# A minibinder against a PTS subunit IIB from Hungatella

The target was the lactose/cellobiose-specific IIB subunit of a Hungatella phosphotransferase system (PTS). Its site comprised a glycine-rich loop, the helix following it, and a second loop running into a lysine.

Target sequence: MRILCVCGTGQGSSLILKMSVQDILKRKGYQADLEHTDASCACSDRCDFIITSKEIADSITNPRARVVCITNYINKSIIEKEIDEVLTALKKEQG

Starting minibinder, 66 residues: SLPKRERFRRALAIFAEHSPIFGQVVELYRENGGRLSPDDRRIARVPLSHMPADLPDVARARRELQ

All structures were predicted, and the binding outcomes were computed from them rather than measured.

Initially, Ile21 on the binder's first helix lay against target Ser13, Ile16 and Tyr73, while binder Gln24, Val25 and Glu31 followed the target loop from Asn72 to Asn75. On the binder's second helix, Ile43, Val46 and Pro47 covered a hydrophobic patch formed by target Leu15, Ile16 and Met19. Binder Asp40 and Arg42 made salt bridges with target Lys76 and Asp23, respectively.

## The glycine-rich loop and adjoining helix

The first mutant combined S49R and H50F, and its predicted interaction with the target benefited. Binder His50 had rested on target Gln11, whereas the nonpolar phenylalanine also covered Gly12, whose lack of a side chain can let a ring approach closely. Binder Arg49 grazed target Leu15, where serine had made no lasting contact. Neither change was isolated, and both entered the working design.

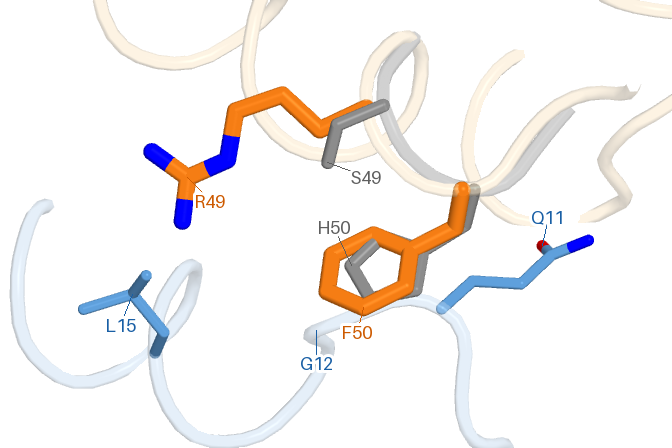
H50F and S49R beside target Gln11, Gly12 and Leu15, with old side chains in gray, new ones in orange and target residues in blue. Throughout, dashed lines are the polar contacts of just the one model drawn; a bond that most other predictions lack is treated as absent in the text.

With P20K on the binder, computed binding rose sharply, and the change was kept. Proline had only brushed target Gln11, and lysine found no steady partner. Nearby, however, binder Glu17 gained packing and a hydrogen bond with target Ser13, and binder His18 settled against target Gly12. Because proline disrupts helical hydrogen bonding, its removal may have let this stretch seat better.

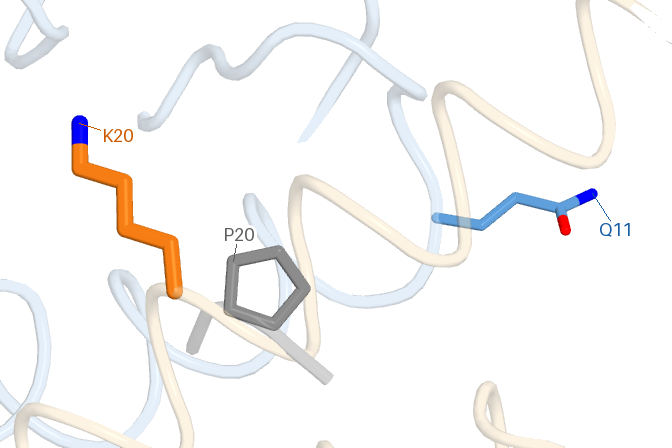
P20K beside target Gln11.

The E17T, H18L and R42W mutant was expected to bind far less tightly than the working design and was discarded. Binder Glu17 had hydrogen-bonded to target Ser13 and the backbone of Gly8 and Thr9, binder His18 to the backbone of target Ser13, and binder Arg42 had paired with target Asp23. The replacements were probably ill suited to these polar roles, but no reliable complex was obtained, and blame could not be apportioned.

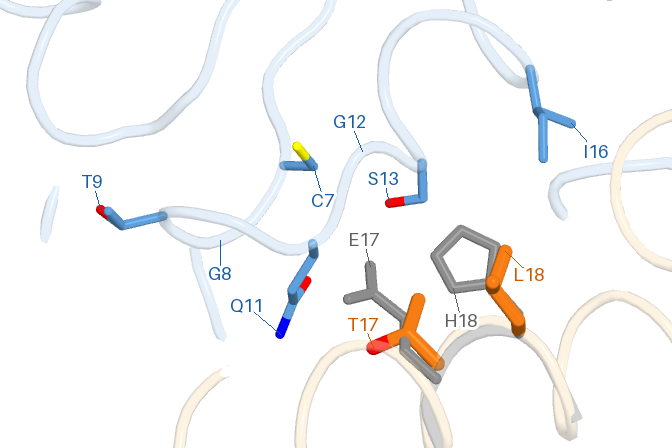
E17T and H18L near target Gly8, Thr9, Gly12 and Ser13.

## Around target Met19, Asp23 and Lys76

The D39E mutant brought no predicted gain or loss and was set aside. Binder Asp39 had sat near the similarly charged target Asp23. The longer glutamate skimmed target Asp23 and Lys76 but retained the negative charge, so any repulsion may have persisted.

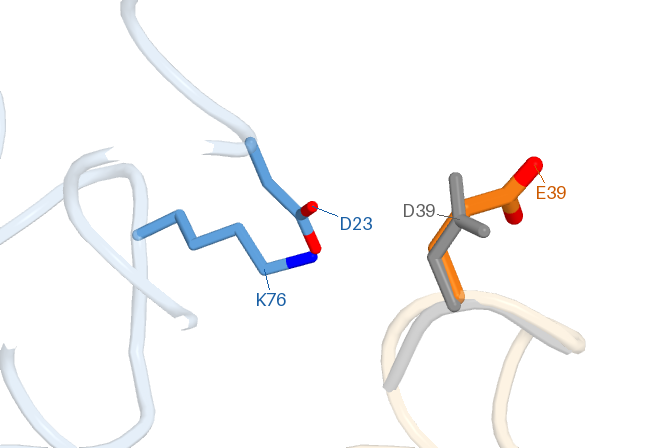
D39E with target Asp23 and Lys76.

The modelled interaction suffered with I43L, so isoleucine stayed. It had packed against target Met19 and Ser20, whereas leucine met Met19 and Lys76, and binder Leu28 lost contact with target Ile74. Since the two side chains match in size and are both hydrophobic, the position of the branch probably mattered.

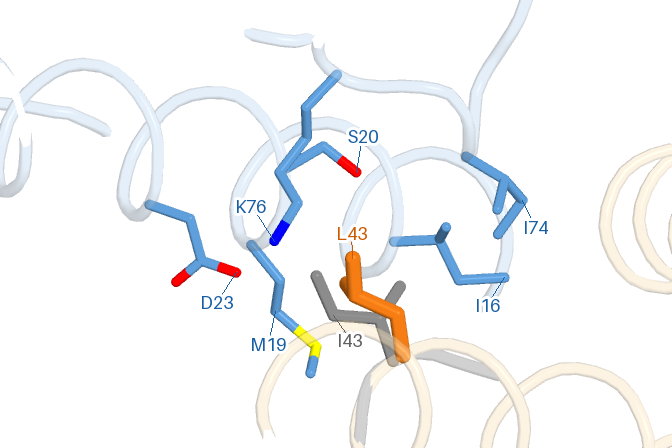
I43L among target Ile16, Met19, Ser20, Ile74 and Lys76.

With D39S and P47L, predicted binding went up, and both were carried forward. Binder Ser39 removed the negative charge beside target Asp23 and hydrogen-bonded to target Lys76. Binder Leu47 lay on target Ile16, as proline had, and binder Ile43 regained that contact while Ile21 lost it. Among other shifts, binder Ile14 and Glu17 reached target Gly10. Charge relief, a more regular helix, or both could explain the gain.

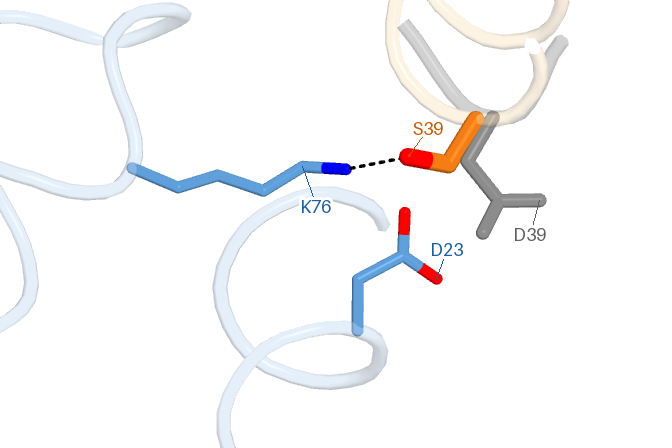
D39S with target Asp23 and Lys76.

The D57N mutant was expected to bind about as well as the working design and was not adopted. Neither the acid nor the neutral amide, far along the binder's second helix, held a contact with the target.

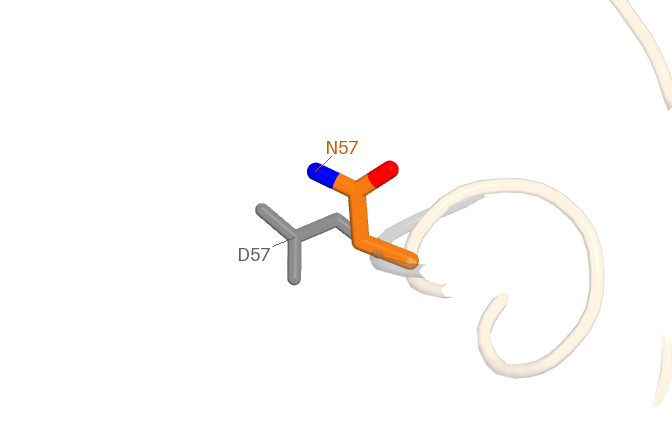
D57N, with no target residue close enough to draw.

The A13E, I43Q and F50I mutant was dropped, with much worse predicted binding. Binder Glu13 lost alanine's contact with target Thr9, and binder Ile14 left target Thr9 and Gly10. Binder Ile50 kept target Gly12 but traded Leu15 for Ile16. Binder Gln43 formed hydrogen bonds to target Ser20, Lys76 and the Ile16 backbone. These may not have repaid the cost of burying a polar amide in a hydrophobic patch, although any of the three changes could have contributed.

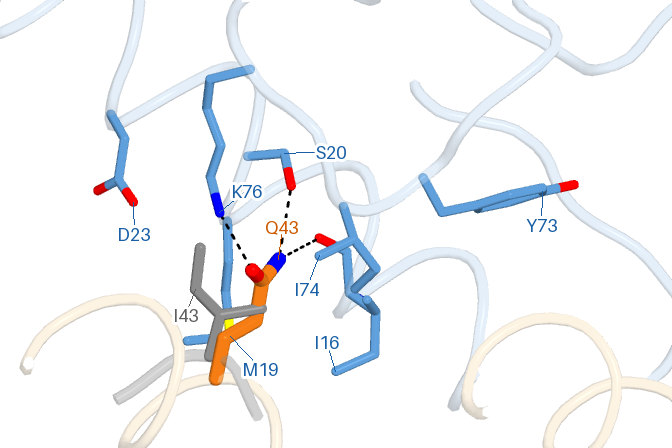
I43Q among target Ile16, Met19, Ser20, Ile74 and Lys76.

## The binder's second helix and the periphery

The computed interaction benefited from P52R, which joined the working design. Neither residue engaged the target steadily. Elsewhere, binder Lys20 gained a salt bridge with target Glu55, while binder Glu17 and His18 lost contacts with target Gly10 and Gly12, respectively. The effect appeared indirect, perhaps arising from the removal of a helical proline or from the added positive charge.

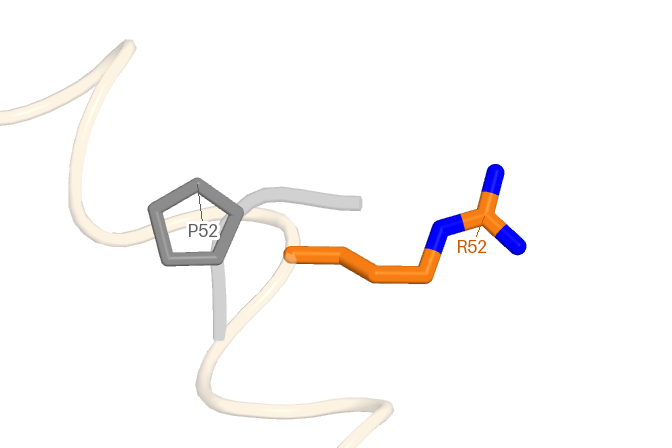
P52R, with no target residue within drawing range.

With D40Y, predicted binding went down, and aspartate was retained. Tyrosine spread over target Ile74, Asn75 and Lys76 and hydrogen-bonded to the Lys76 backbone, but gave up the salt bridge to that lysine. Hydrogen bonds from binder Gln24 and Glu31 to target Thr71 and Asn75 also vanished, as did the bridge to target Glu55. Extra packing apparently could not replace these polar pairings.

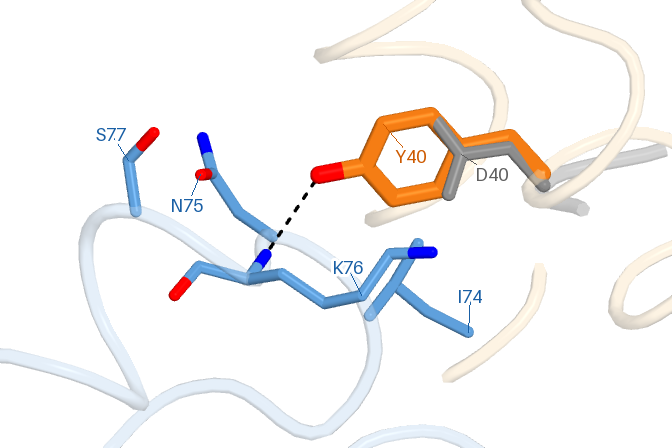
D40Y beside target Ile74, Asn75, Lys76 and Ser77.

The R42W and I43Y mutant was expected to bind far more weakly than the working design and was rejected. Binder Arg42 had lain along target Met19 while pairing with Asp23, and binder Ile43 had fitted against target Ile16 and Met19. The mutant could not be placed on the target with confidence, so crowding by two aromatic side chains and loss of the charge pair remained only plausible causes.

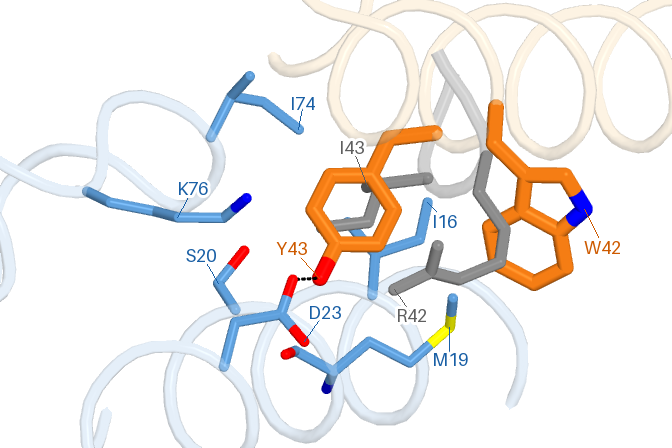
R42W and I43Y near target Ile16, Met19, Ser20 and Asp23.

The E6R, P56R and D57N mutant was kept, with better predicted binding. None of these positions contacted the target steadily before or after. Binder His18 gained packing on target Ser13 and binder Phe50 on target Ile16, while polar links to target Glu55 and Thr71 lapsed. D57N alone had been neutral earlier, hinting at a role for the arginines or the proline's removal, but the contacts did not settle the cause.

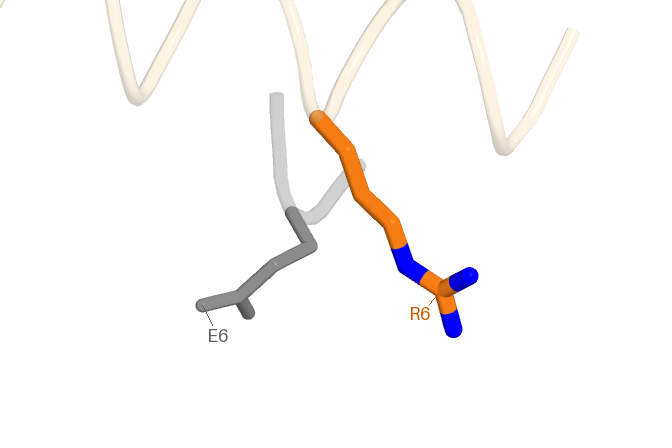
E6R, with no target residue near enough to show.

The modelled interaction was essentially unaffected by F22L and V58I, and neither was retained. Both exchanged one hydrophobic residue for another at positions without a lasting target partner. Binder Phe50 slipped off target Ile16 at no evident cost.

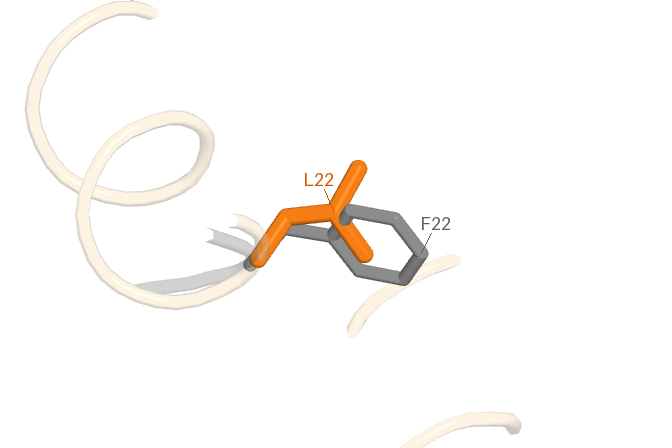
F22L, with no target residue close enough to draw.

## The hydrophobic patch and its rim

With D40E and L47W, computed binding fell steeply, and the pair was discarded. Binder Glu40 only grazed target Ile74 and Lys76, losing the salt bridge despite keeping the charge. Binder Trp47 still rested on target Ile16, but binder Phe50 lost that contact, and binder Ile21 and Gln24 left target Ile74. The bulky indole may have shifted the helices, though the longer acid could share the blame.

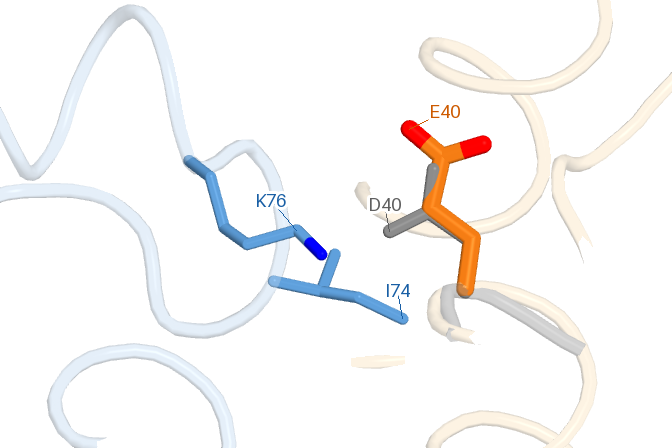
D40E beside target Ile74 and Lys76.

The E31W and F50Y mutant was predicted to bind about as well as the working design, which stayed unchanged. Binder Trp31 forfeited the hydrogen bond to target Asn75. Binder Tyr50 kept a ring against target Gly12 and Leu15, though not Ile16, and binder Gln24 regained its bond to the target Thr71 backbone. Both changes seemed tolerated, unless opposing effects cancelled.

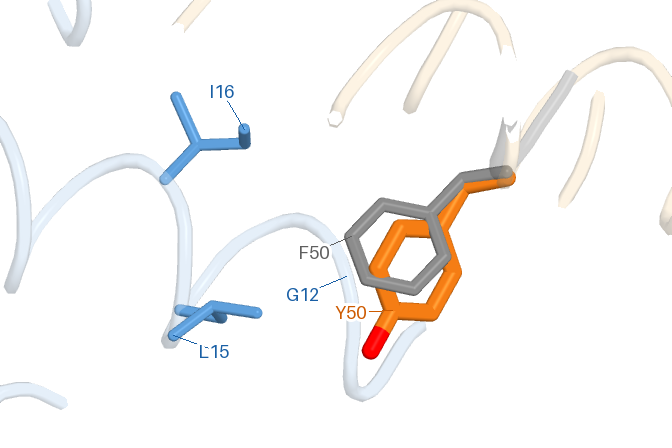
F50Y against target Gly12, Leu15 and Ile16.

The R52P mutant, a reversion, was dropped for weaker predicted binding. Position 52 again had no steady partner, while binder Phe50 lost target Ile16 and binder Gln24 gained a bond to target Thr71. Similar shifts had accompanied a neutral outcome, so helix geometry or overall charge seemed the likelier explanation.

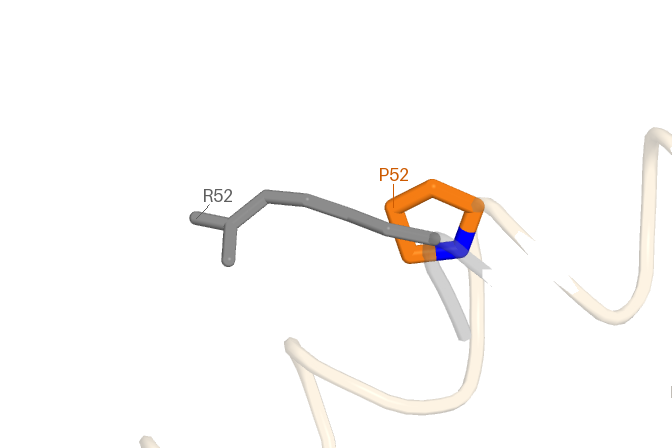
R52P, with no target residue within drawing range.

The predicted interaction suffered greatly with L47F, so leucine remained. Phenylalanine still met target Ile16, and binder Leu28 reached target Asn75, but binder His18, Gln24 and Phe50 lost their packing on target Ser13, Ile74 and Ile16, respectively. This single change suggested that an aromatic ring fitted poorly here and disturbed both helices, consistent with the tryptophan-containing mutant.

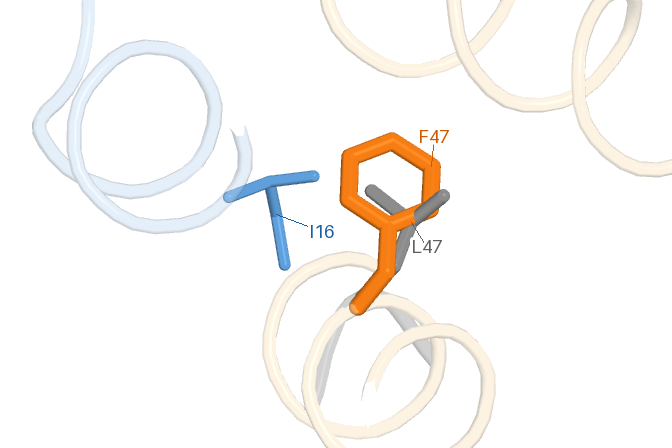
L47F against target Ile16.

With I14L, R42Y and F50R, modelled binding declined, and none was kept. Binder Leu14 held target Gly10 but exchanged Thr9 for Gln11. Binder Tyr42 preserved packing on target Met19 without the salt bridge to Asp23. Binder Arg50 abandoned target Gly12, Leu15 and Ile16, a largely nonpolar surface that probably suited phenylalanine better, and binder His18 and Ile21 lost packing on target Ser13. The individual costs were unresolved.

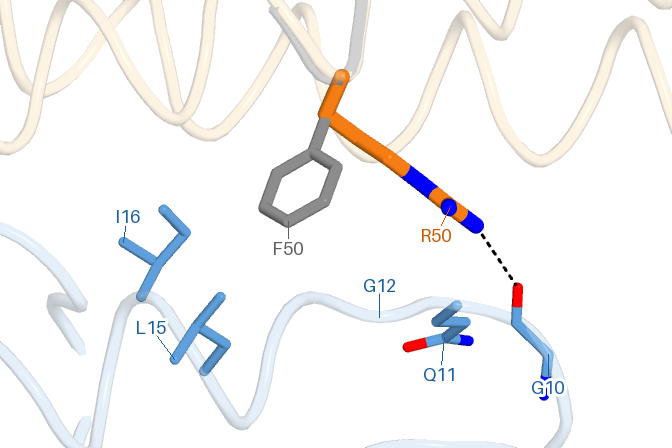
F50R near target Gln11, Gly12, Leu15 and Ile16.

## The interface as a whole

The best design carried E6R, P20K, D39S, P47L, S49R, H50F, P52R, P56R and D57N. Its interface was confidently modelled, and its predicted binding was far better than that of the starting design.

Final sequence: SLPKRRRFRRALAIFAEHSKIFGQVVELYRENGGRLSPSDRRIARVLLRFMRADLRNVARARRELQ

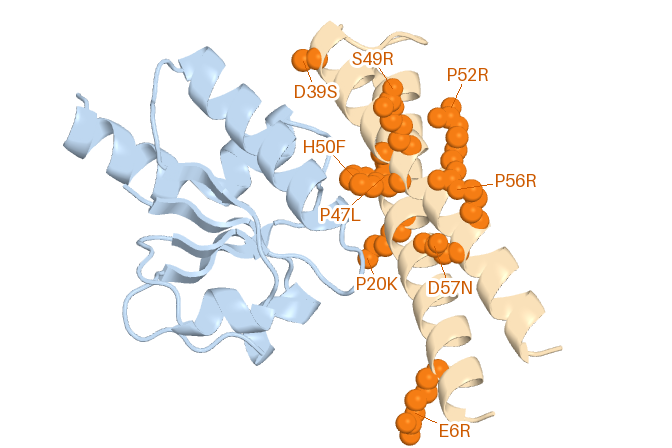
The final complex, with the target in pale blue, the binder in pale orange and side chains that differ from the start as orange spheres.

The predictions favored a closely fitted hydrophobic center, with binder Ile43, Val46 and Leu47 over target Ile16 and Met19, and an aromatic ring at binder position 50 over target Gly12 and Leu15. Binder Ile14, His18 and the hydrogen-bonding Glu17 held the glycine-rich loop and the start of the target helix, while binder Ile21, Gln24 and Val25 covered target Ile74, although none of these six was tested alone. At the rim, the preferred arrangement placed binder Asp40 against target Lys76, binder Arg42 against target Asp23, and a small neutral residue at binder position 39.

Every predicted improvement after the first included the replacement of a helical proline, mostly with a basic residue and often without direct target contact. The predictions argued against prolines at binder positions 20 and 52, leucine at 43, an aromatic ring at 47, and giving up either rim salt bridge for bulkier packing. Polar or aromatic residues at binder position 43 were also disfavored, though only in combination with other changes.